The target is an AraC family transcriptional regulator from Bacteroidota, possibly a single domain of it.

Target sequence: MKIYIKNMVCIRCKMVVQEQLKKMSLHHTVVKLGEVEVTDPLTNTQLNEFRTGLLKFGLIVLDDKKSMLIDKIKKVIIELIHYENEPLGINFSVYLSKKLNHEYTYMANLFSEVEGVNVEHYMISHKIERVKELLVYDKLSLTEISYKLSYSSVAHLCNQFKKITGITPSDFKKSSIENYRQAG

Starting minibinder sequence: QVSEEAALAILERLFAAPDESAIDRIVREARKNGISAKELLRYLEKFGDRYDPRFYSIRFALRLAAQ

Folding the sequences together gives this model.
């Protein structure tokens, strides 16, 4: 069960959440900036206690609908980037808005408040990981990858890849092959 | 054979890795100590956070090591 928390953007906030969970004798929890994962679902009484305890510190536990929306946004992006085989035929903001039945600006603002990064940067991070896999493991050309991931050009893909990783896709491919030869 | 506890400790190190080179070093160390990339892949799929972009960096490194 994932519980999303608004305004949880620093290490001190993480410590406040950890202390509240300790007070409630909740074990097997993972606390990240913006979220808590618990192995066993909380009862309504436990969730109310958690919400009330954190509100005193200005930490807002999102309701089930908002938490589910953050989860759905992440799932849509992951399925589109890592598991969809066809390029997106429409603008991403239009796609997301239609898929989840919310205004894009609303979803993007909520995502930024909770995750600390905008939804576009989150998507780009996943795209770059997918480029690495397609380039080295599936051995696709940069032209094929740029089409598959809806880049406007190979140049666009290369520029974004270098901006995020610090090196070109070609250098990444060469480096990755050398590392596995040395391991092997 | 690998204990689940040992495999989870390695996954924790992998998710804390600062870059691709650190991931590759951790995978190499695990293989040297008799922990297969295929076993780590199984535990990654079962316990790893798919929402973290690093999941895909780790999966990529393990898939290549398992070839």
């Amino acid at each position: 069960m994932k519980i999303y928390i608004k305004n949880m953007v620093c290490i001190r906030c993480k410590m406040v959440v950890q202390e509240q969970l300790k007070k409630m004798s909740l074990h097997h929890t993972v606390v990240k900036l913006g979220e808590v994962e618990v192995t066993d679902p909380l009862t309504n009484t436990q969730l109310n206690e958690f919400r009330t305890g954190l509100l005193k510190f200005g930490l807002i536990v999102l309701d089930d609908k908002k938490s589910m929306l953050i989860d759905k946004i992440k799932k849509v992006i992951i399925e589109l980037i890592h598991y969809e085989n066809e390029p997106l035929g429409i603008n991403f903001s239009v796609y997301l808005s239609k898929k989840l039945n919310h205004e894009y600006t609303y979803m993007a603002n909520l995502f930024s408040e909770v995750e600390g990064v905008n939804v576009e940067h989150y998507m780009i991070s996943h795209k770059i990981e997918r480029v690495k896999e397609l380039l080295v493991y599936d051995k696709l050309s940069l032209t094929e990858i740029s089409y598959k991931l809806s880049y406007s050009s190979v140049a666009h893909l290369c520029n974004q890849f270098k901006k995020i990783t610090g090196i070109t896709p070609s250098d990444f491919k060469k480096s990755s092959i050398e590392n596995y030869r040395q391991a092997g | 054979q690998v204990s689940e506890e040992a495999a989870l400790a390695i996954l924790e190190r992998l998710f804390a890795a600062p870059d691709e080179s650190a991931i590759d070093r951790i995978v190499r160390e695990a293989r040297k100590n008799g922990i297969s990339a295929k076993e780590l892949l199984r535990y990654l799929e079962k316990f790893g956070d798919r929402y973290d972009p690093r999941f895909y960096s780790i999966r990529f490194a393990l898939r290549l090591a398992a070839q």

Nothing here is measured in a lab: the structures are predicted, and each effect is judged by the prediction model's score for the interface.

## Candidate 1: Tyr51 and Gln67

Mutating the binder's Tyr51 to His and Gln67 to Phe gives a candidate that is inferior by the score. Tyr51, in a loop, originally rests against the target's Lys2, Lys74, Lys75 and Ile78, while Gln67 only grazes the target's Tyr137. The mutant cannot be placed reliably, and neither mutation can be blamed alone.

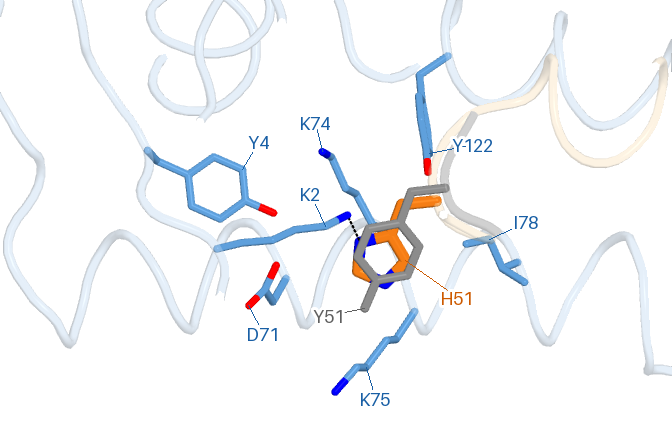
Tyr51 to His near target Lys2, Lys74, Lys75 and Ile78, with the old side chain gray, the new one orange and target residues blue. Throughout, dashed lines are the polar contacts of just the one model drawn; the description keeps to bonds found in a majority of the models.

## Candidate 2: Arg31

Changing Arg31 to Tyr leaves the score about level. This residue in the binder's helix 2 just brushes the target's Ala183, and tyrosine finds no consistent partner, suggesting that little rests on it. The starting design remains the current lead.

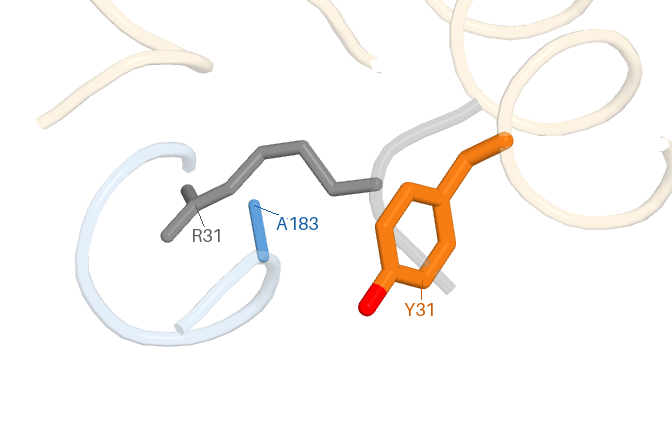
Arg31 to Tyr beside target Ala183.

## Candidate 3: Arg59

With Arg59 mutated to Trp, the design is inferior by the score. The arginine, in the binder's helix 4, forms a salt bridge with the target's Glu133. Tryptophan is bulky and uncharged, and the loss of that pairing may explain why the model no longer settles on a binding pose.

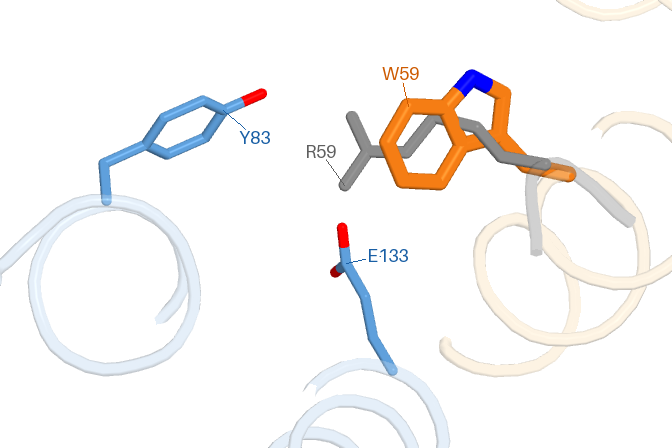
Arg59 to Trp near target Tyr83 and Glu133.

## Candidate 4: Ala61 and Arg63

Ala61 to Leu together with Arg63 to Gln, both in helix 4, makes no real difference to the score. Leu61 leans on the target's Tyr180, where alanine had a backbone hydrogen bond. Gln63 stays against the target's Tyr137 but gives up the salt bridge to Glu133. Either both changes are tolerated or they offset each other.

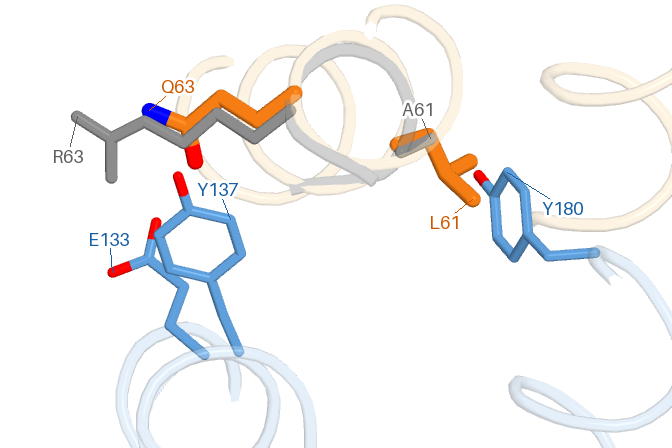
Arg63 to Gln and Ala61 to Leu, with target Glu133, Tyr137 and Tyr180.

## Candidate 5: Asp49

Replacing Asp49 with Leu is inferior by the score. This loop aspartate bridges the target's Lys2 and Lys32, despite lying near the similarly charged Glu35. Leucine loses both salt bridges and meets the target's Leu33 in an altered pose. The negative charge probably helps hold the loop in position.

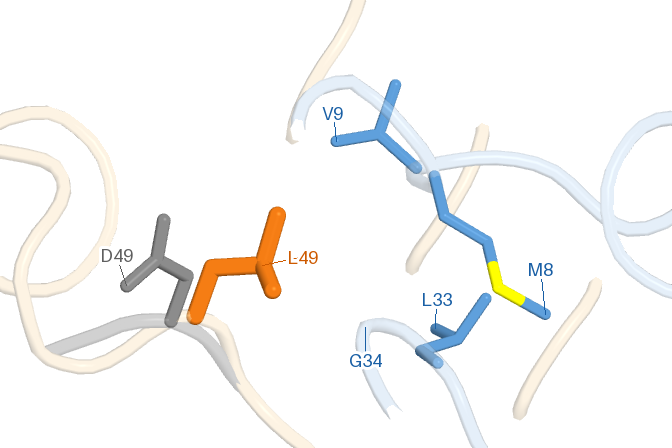
Asp49 to Leu near target Met8, Val9, Leu33 and Gly34, with the old binder laid onto the new pose.

## Candidate 6: Arg50 and Arg59

The pair Arg50 to Met and Arg59 to Leu proves inferior by the score. At loop position 50, either side chain only skims the target's Ile78, Tyr83 and His126. Leu59 loses the bridge to the target's Glu133 and finds no replacement. That is the likelier cause, given candidate 3, though it is not isolated here.

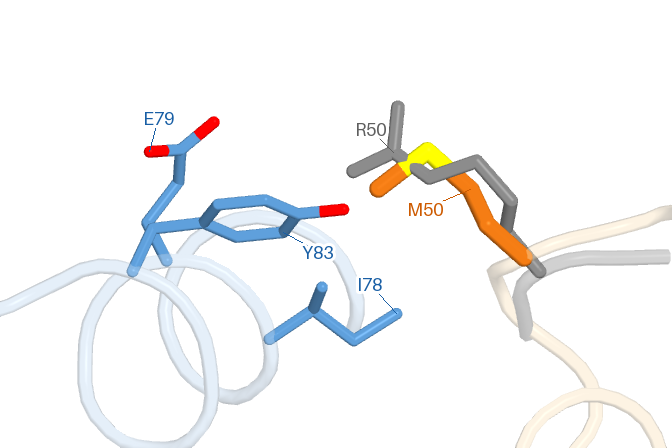
Arg50 to Met near target Ile78, Glu79 and Tyr83.

## Candidate 7: Tyr56

When Tyr56 becomes Glu, the candidate is inferior by the score. The ring, on helix 4, lies against the target's His82, His126 and Glu129, whereas the mutant has no dependable pose. Glutamate removes a broad packing surface and would bring negative charge to an acidic patch, and both could contribute.

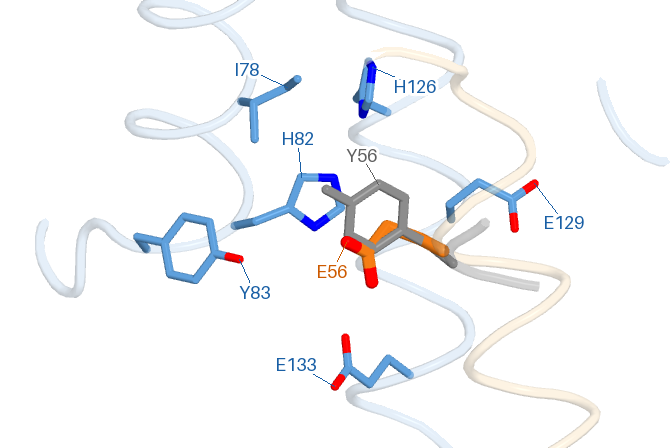
Tyr56 to Glu among target His82, His126, Glu129 and Glu133.

## Candidate 8: Arg63

Arg63 to Tyr scores much the same as the current lead. The tyrosine keeps neither the salt bridge to the target's Glu133 nor the packing on Tyr137. The binder's Arg59 and Arg63 share an acidic partner, yet Arg63 appears dispensable: a salt bridge in a model is not necessarily an important one.

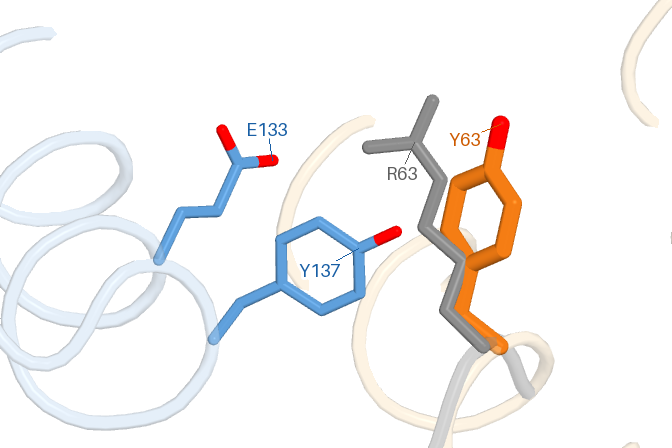
Arg63 to Tyr near target Glu133 and Tyr137.

## Candidate 9: Tyr51

Mutating Tyr51 to Thr is superior by the score. Threonine retains packing on the target's Lys74 and Ile78 and backbone hydrogen bonds with Tyr122 and His126, while no longer packing on Lys2 or Lys75. Helix 4 contacts also rearrange, with the binder's Phe60 gaining a backbone hydrogen bond with the target's Tyr137. A compact side chain may seat the loop better than a ring does. This becomes the current lead.

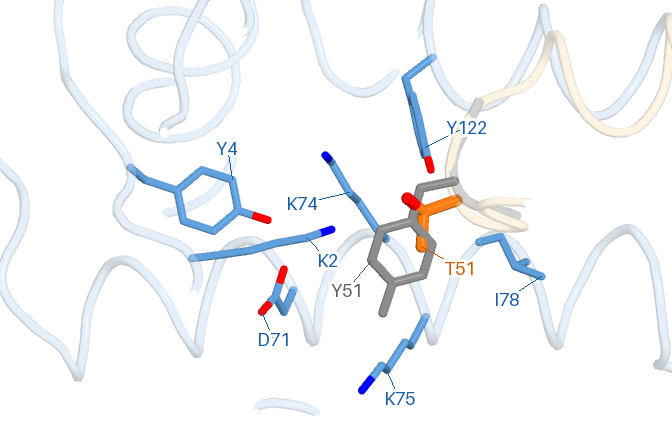
Tyr51 to Thr near target Lys2, Lys74, Ile78 and Tyr122.

## Candidate 10: Asp24

Asp24 to Trp yields a design superior by the score. The aspartate, on helix 2, hardly reaches the target's Asn179, whereas tryptophan lies against both Asn179 and Ala183. Its large ring plausibly extends the interface over surface that was little used. The current lead now carries Thr51 and Trp24.

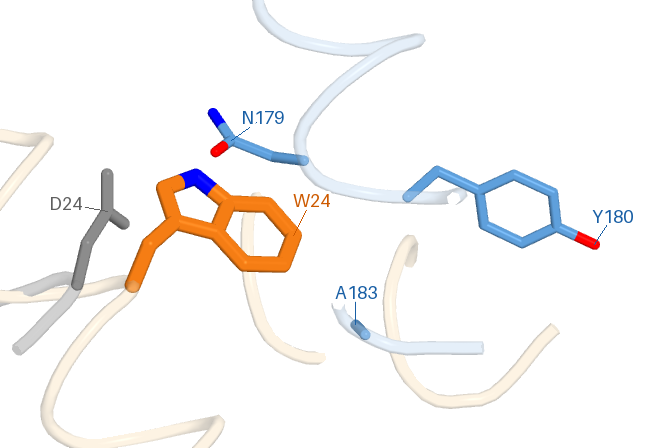
Asp24 to Trp beside target Asn179, Tyr180 and Ala183.

## Candidate 11: Phe60 and Gln67

Combining Phe60 to His with Gln67 to Val is inferior by the score. Phe60, on helix 4, spans the target's Lys132, Glu133, Val136, Tyr137, Phe172 and Ser176. The more polar histidine packs only on Val136 and hydrogen bonds to Ser176. Position 67 touches the target's Tyr180 before and after, so lost packing at 60 is the more probable explanation.

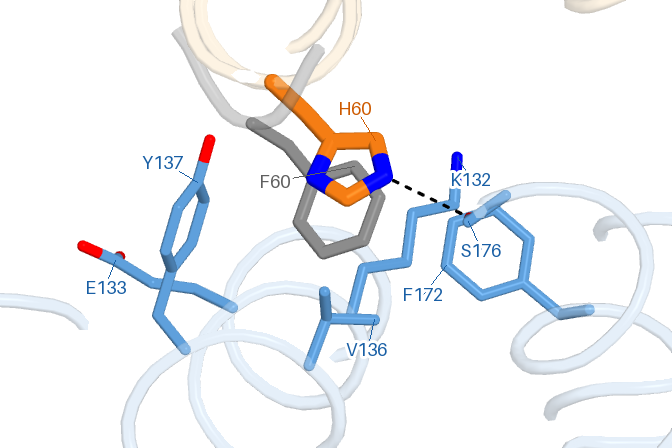
Phe60 to His among target Lys132, Val136, Tyr137, Phe172 and Ser176.

## Candidate 12: Asp52

Swapping Asp52 for Arg makes the design inferior by the score. In the current lead this loop residue forms a salt bridge with the target's Lys32, and the mutation puts two positive charges together instead. The binder's neighbouring Pro53 also loses its hold on the target's Ser125 and His126, consistent with repulsion shifting the loop.

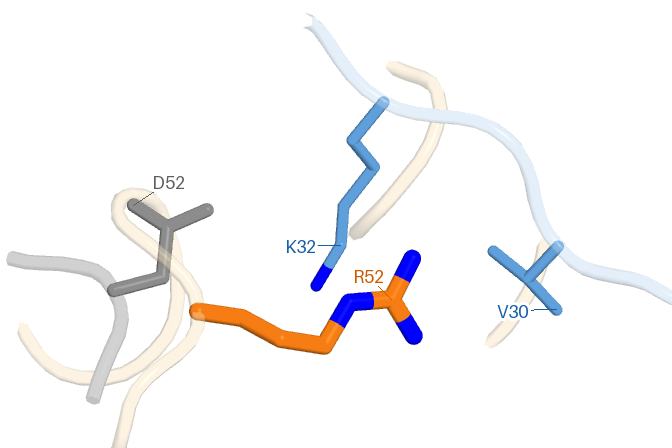
Asp52 to Arg near target Val30 and Lys32.

## Candidate 13: Arg31

The score is essentially unchanged by Arg31 to Lys. By now the arginine hydrogen bonds to the backbone of the target's Ala183 and touches Gly184. Lysine preserves the charge and the hydrogen bond, losing only the glycine contact. The current lead keeps arginine.

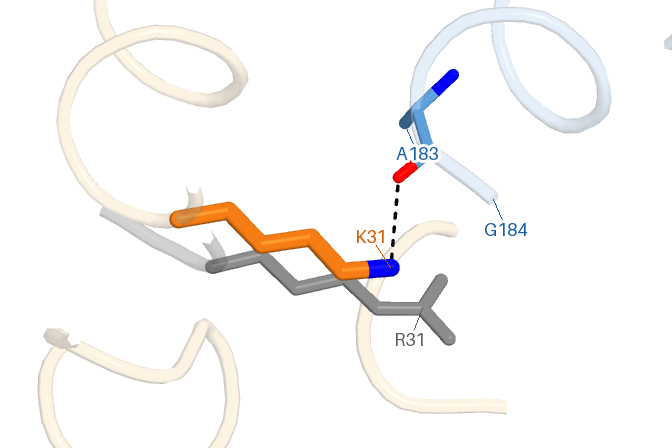
Arg31 to Lys beside target Ala183 and Gly184.

## Candidate 14: Arg59 and Phe60

A candidate with Arg59 to Thr and Phe60 to Val is inferior by the score. Thr59 no longer pairs with the target's Glu133, and Val60 touches only Glu133 out of the whole patch that phenylalanine covered. Both side chains seem too short for these roles, but their effects cannot be separated.

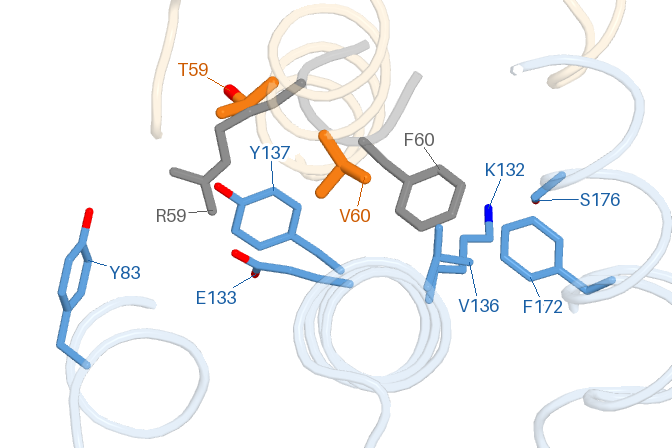
Phe60 to Val and Arg59 to Thr near target Lys132, Glu133, Tyr137 and Phe172.

## Candidate 15: Asp49 and Arg63

Asp49 to Asn plus Arg63 to His is far inferior by the score. Asparagine hydrogen bonds to the target's Lys2 and Glu35 but forfeits the salt bridges to Lys2 and Lys32. His63 rests on the target's Tyr137, as arginine did. Since position 63 tolerates other changes, suspicion falls on the missing charge at 49, even with the side chain's shape preserved.

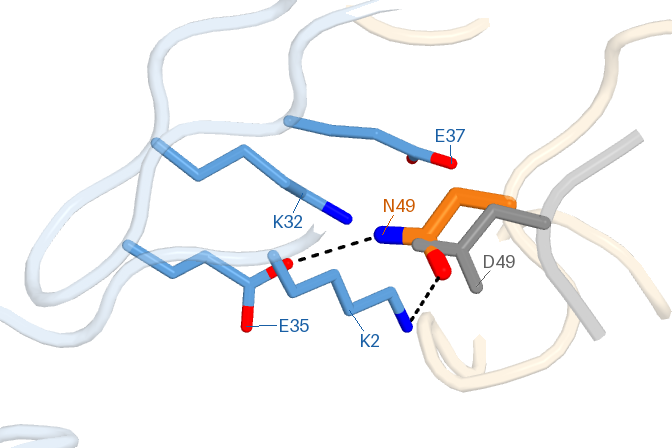
Asp49 to Asn among target Lys2, Lys32, Glu35 and Glu37.

## Candidate 16: Arg50 and Phe60

Arg50 to Pro with Phe60 to Leu is superior by the score. Proline, like arginine, makes only glancing contact with the target, though it may stiffen the loop. Leucine keeps packing on the target's Lys132, Glu133, Tyr137 and Phe172, more of the patch than histidine or valine held. The binder's Trp24 also reaches the target's Tyr180, and its Arg63 regains the bridge to Glu133. Neither mutation can be credited alone, and both enter the current lead.

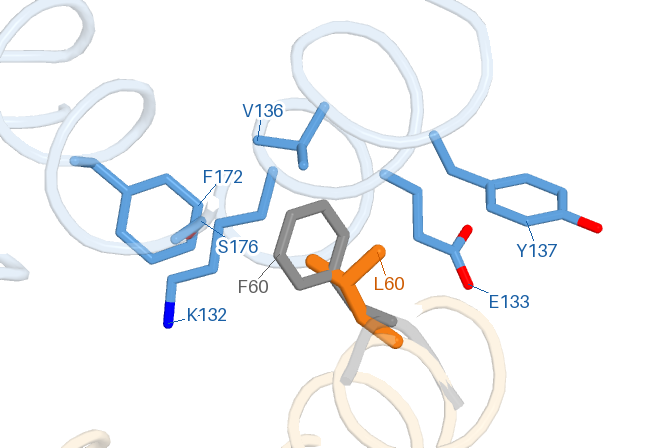
Phe60 to Leu among target Lys132, Glu133, Tyr137 and Phe172.

## The resulting design

The best design overall has this sequence: QVSEEAALAILERLFAAPDESAIWRIVREARKNGISAKELLRYLEKFGDPTDPRFYSIRLALRLAAQ

It carries Asp24 to Trp, Arg50 to Pro, Tyr51 to Thr and Phe60 to Leu. It is far superior to the start by the score, and its interface is predicted with confidence.

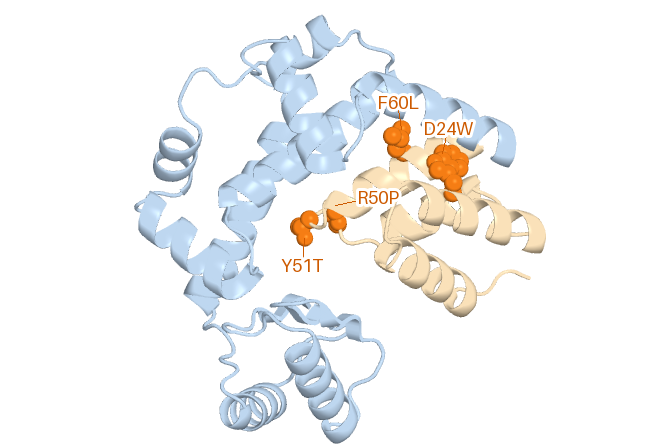
The final complex, with the target pale blue, the binder pale orange and side chains that differ from the start as orange spheres.

## What this target wants from a binder

In the binder's loop, the predictions favor aspartates at 49 and 52 facing the target's Lys2 and Lys32, and a compact threonine at 51 against Lys74 and Ile78. Along helix 4, they favor Tyr56 on the target's His82, His126 and Glu129, a positive Arg59 for Glu133, and a sizeable hydrophobic residue at 60 reaching Tyr137 and Phe172. Leucine serves there, alongside Pro50. On helix 2, a broad ring at 24 suits the target's Asn179, Tyr180 and Ala183.

Binder positions 31 and 63 appear permissive. The predictions argue against removing the charge at 49 or 59, reversing it at 52, or putting an acid at 56, and, less firmly, against a small or polar side chain at 60.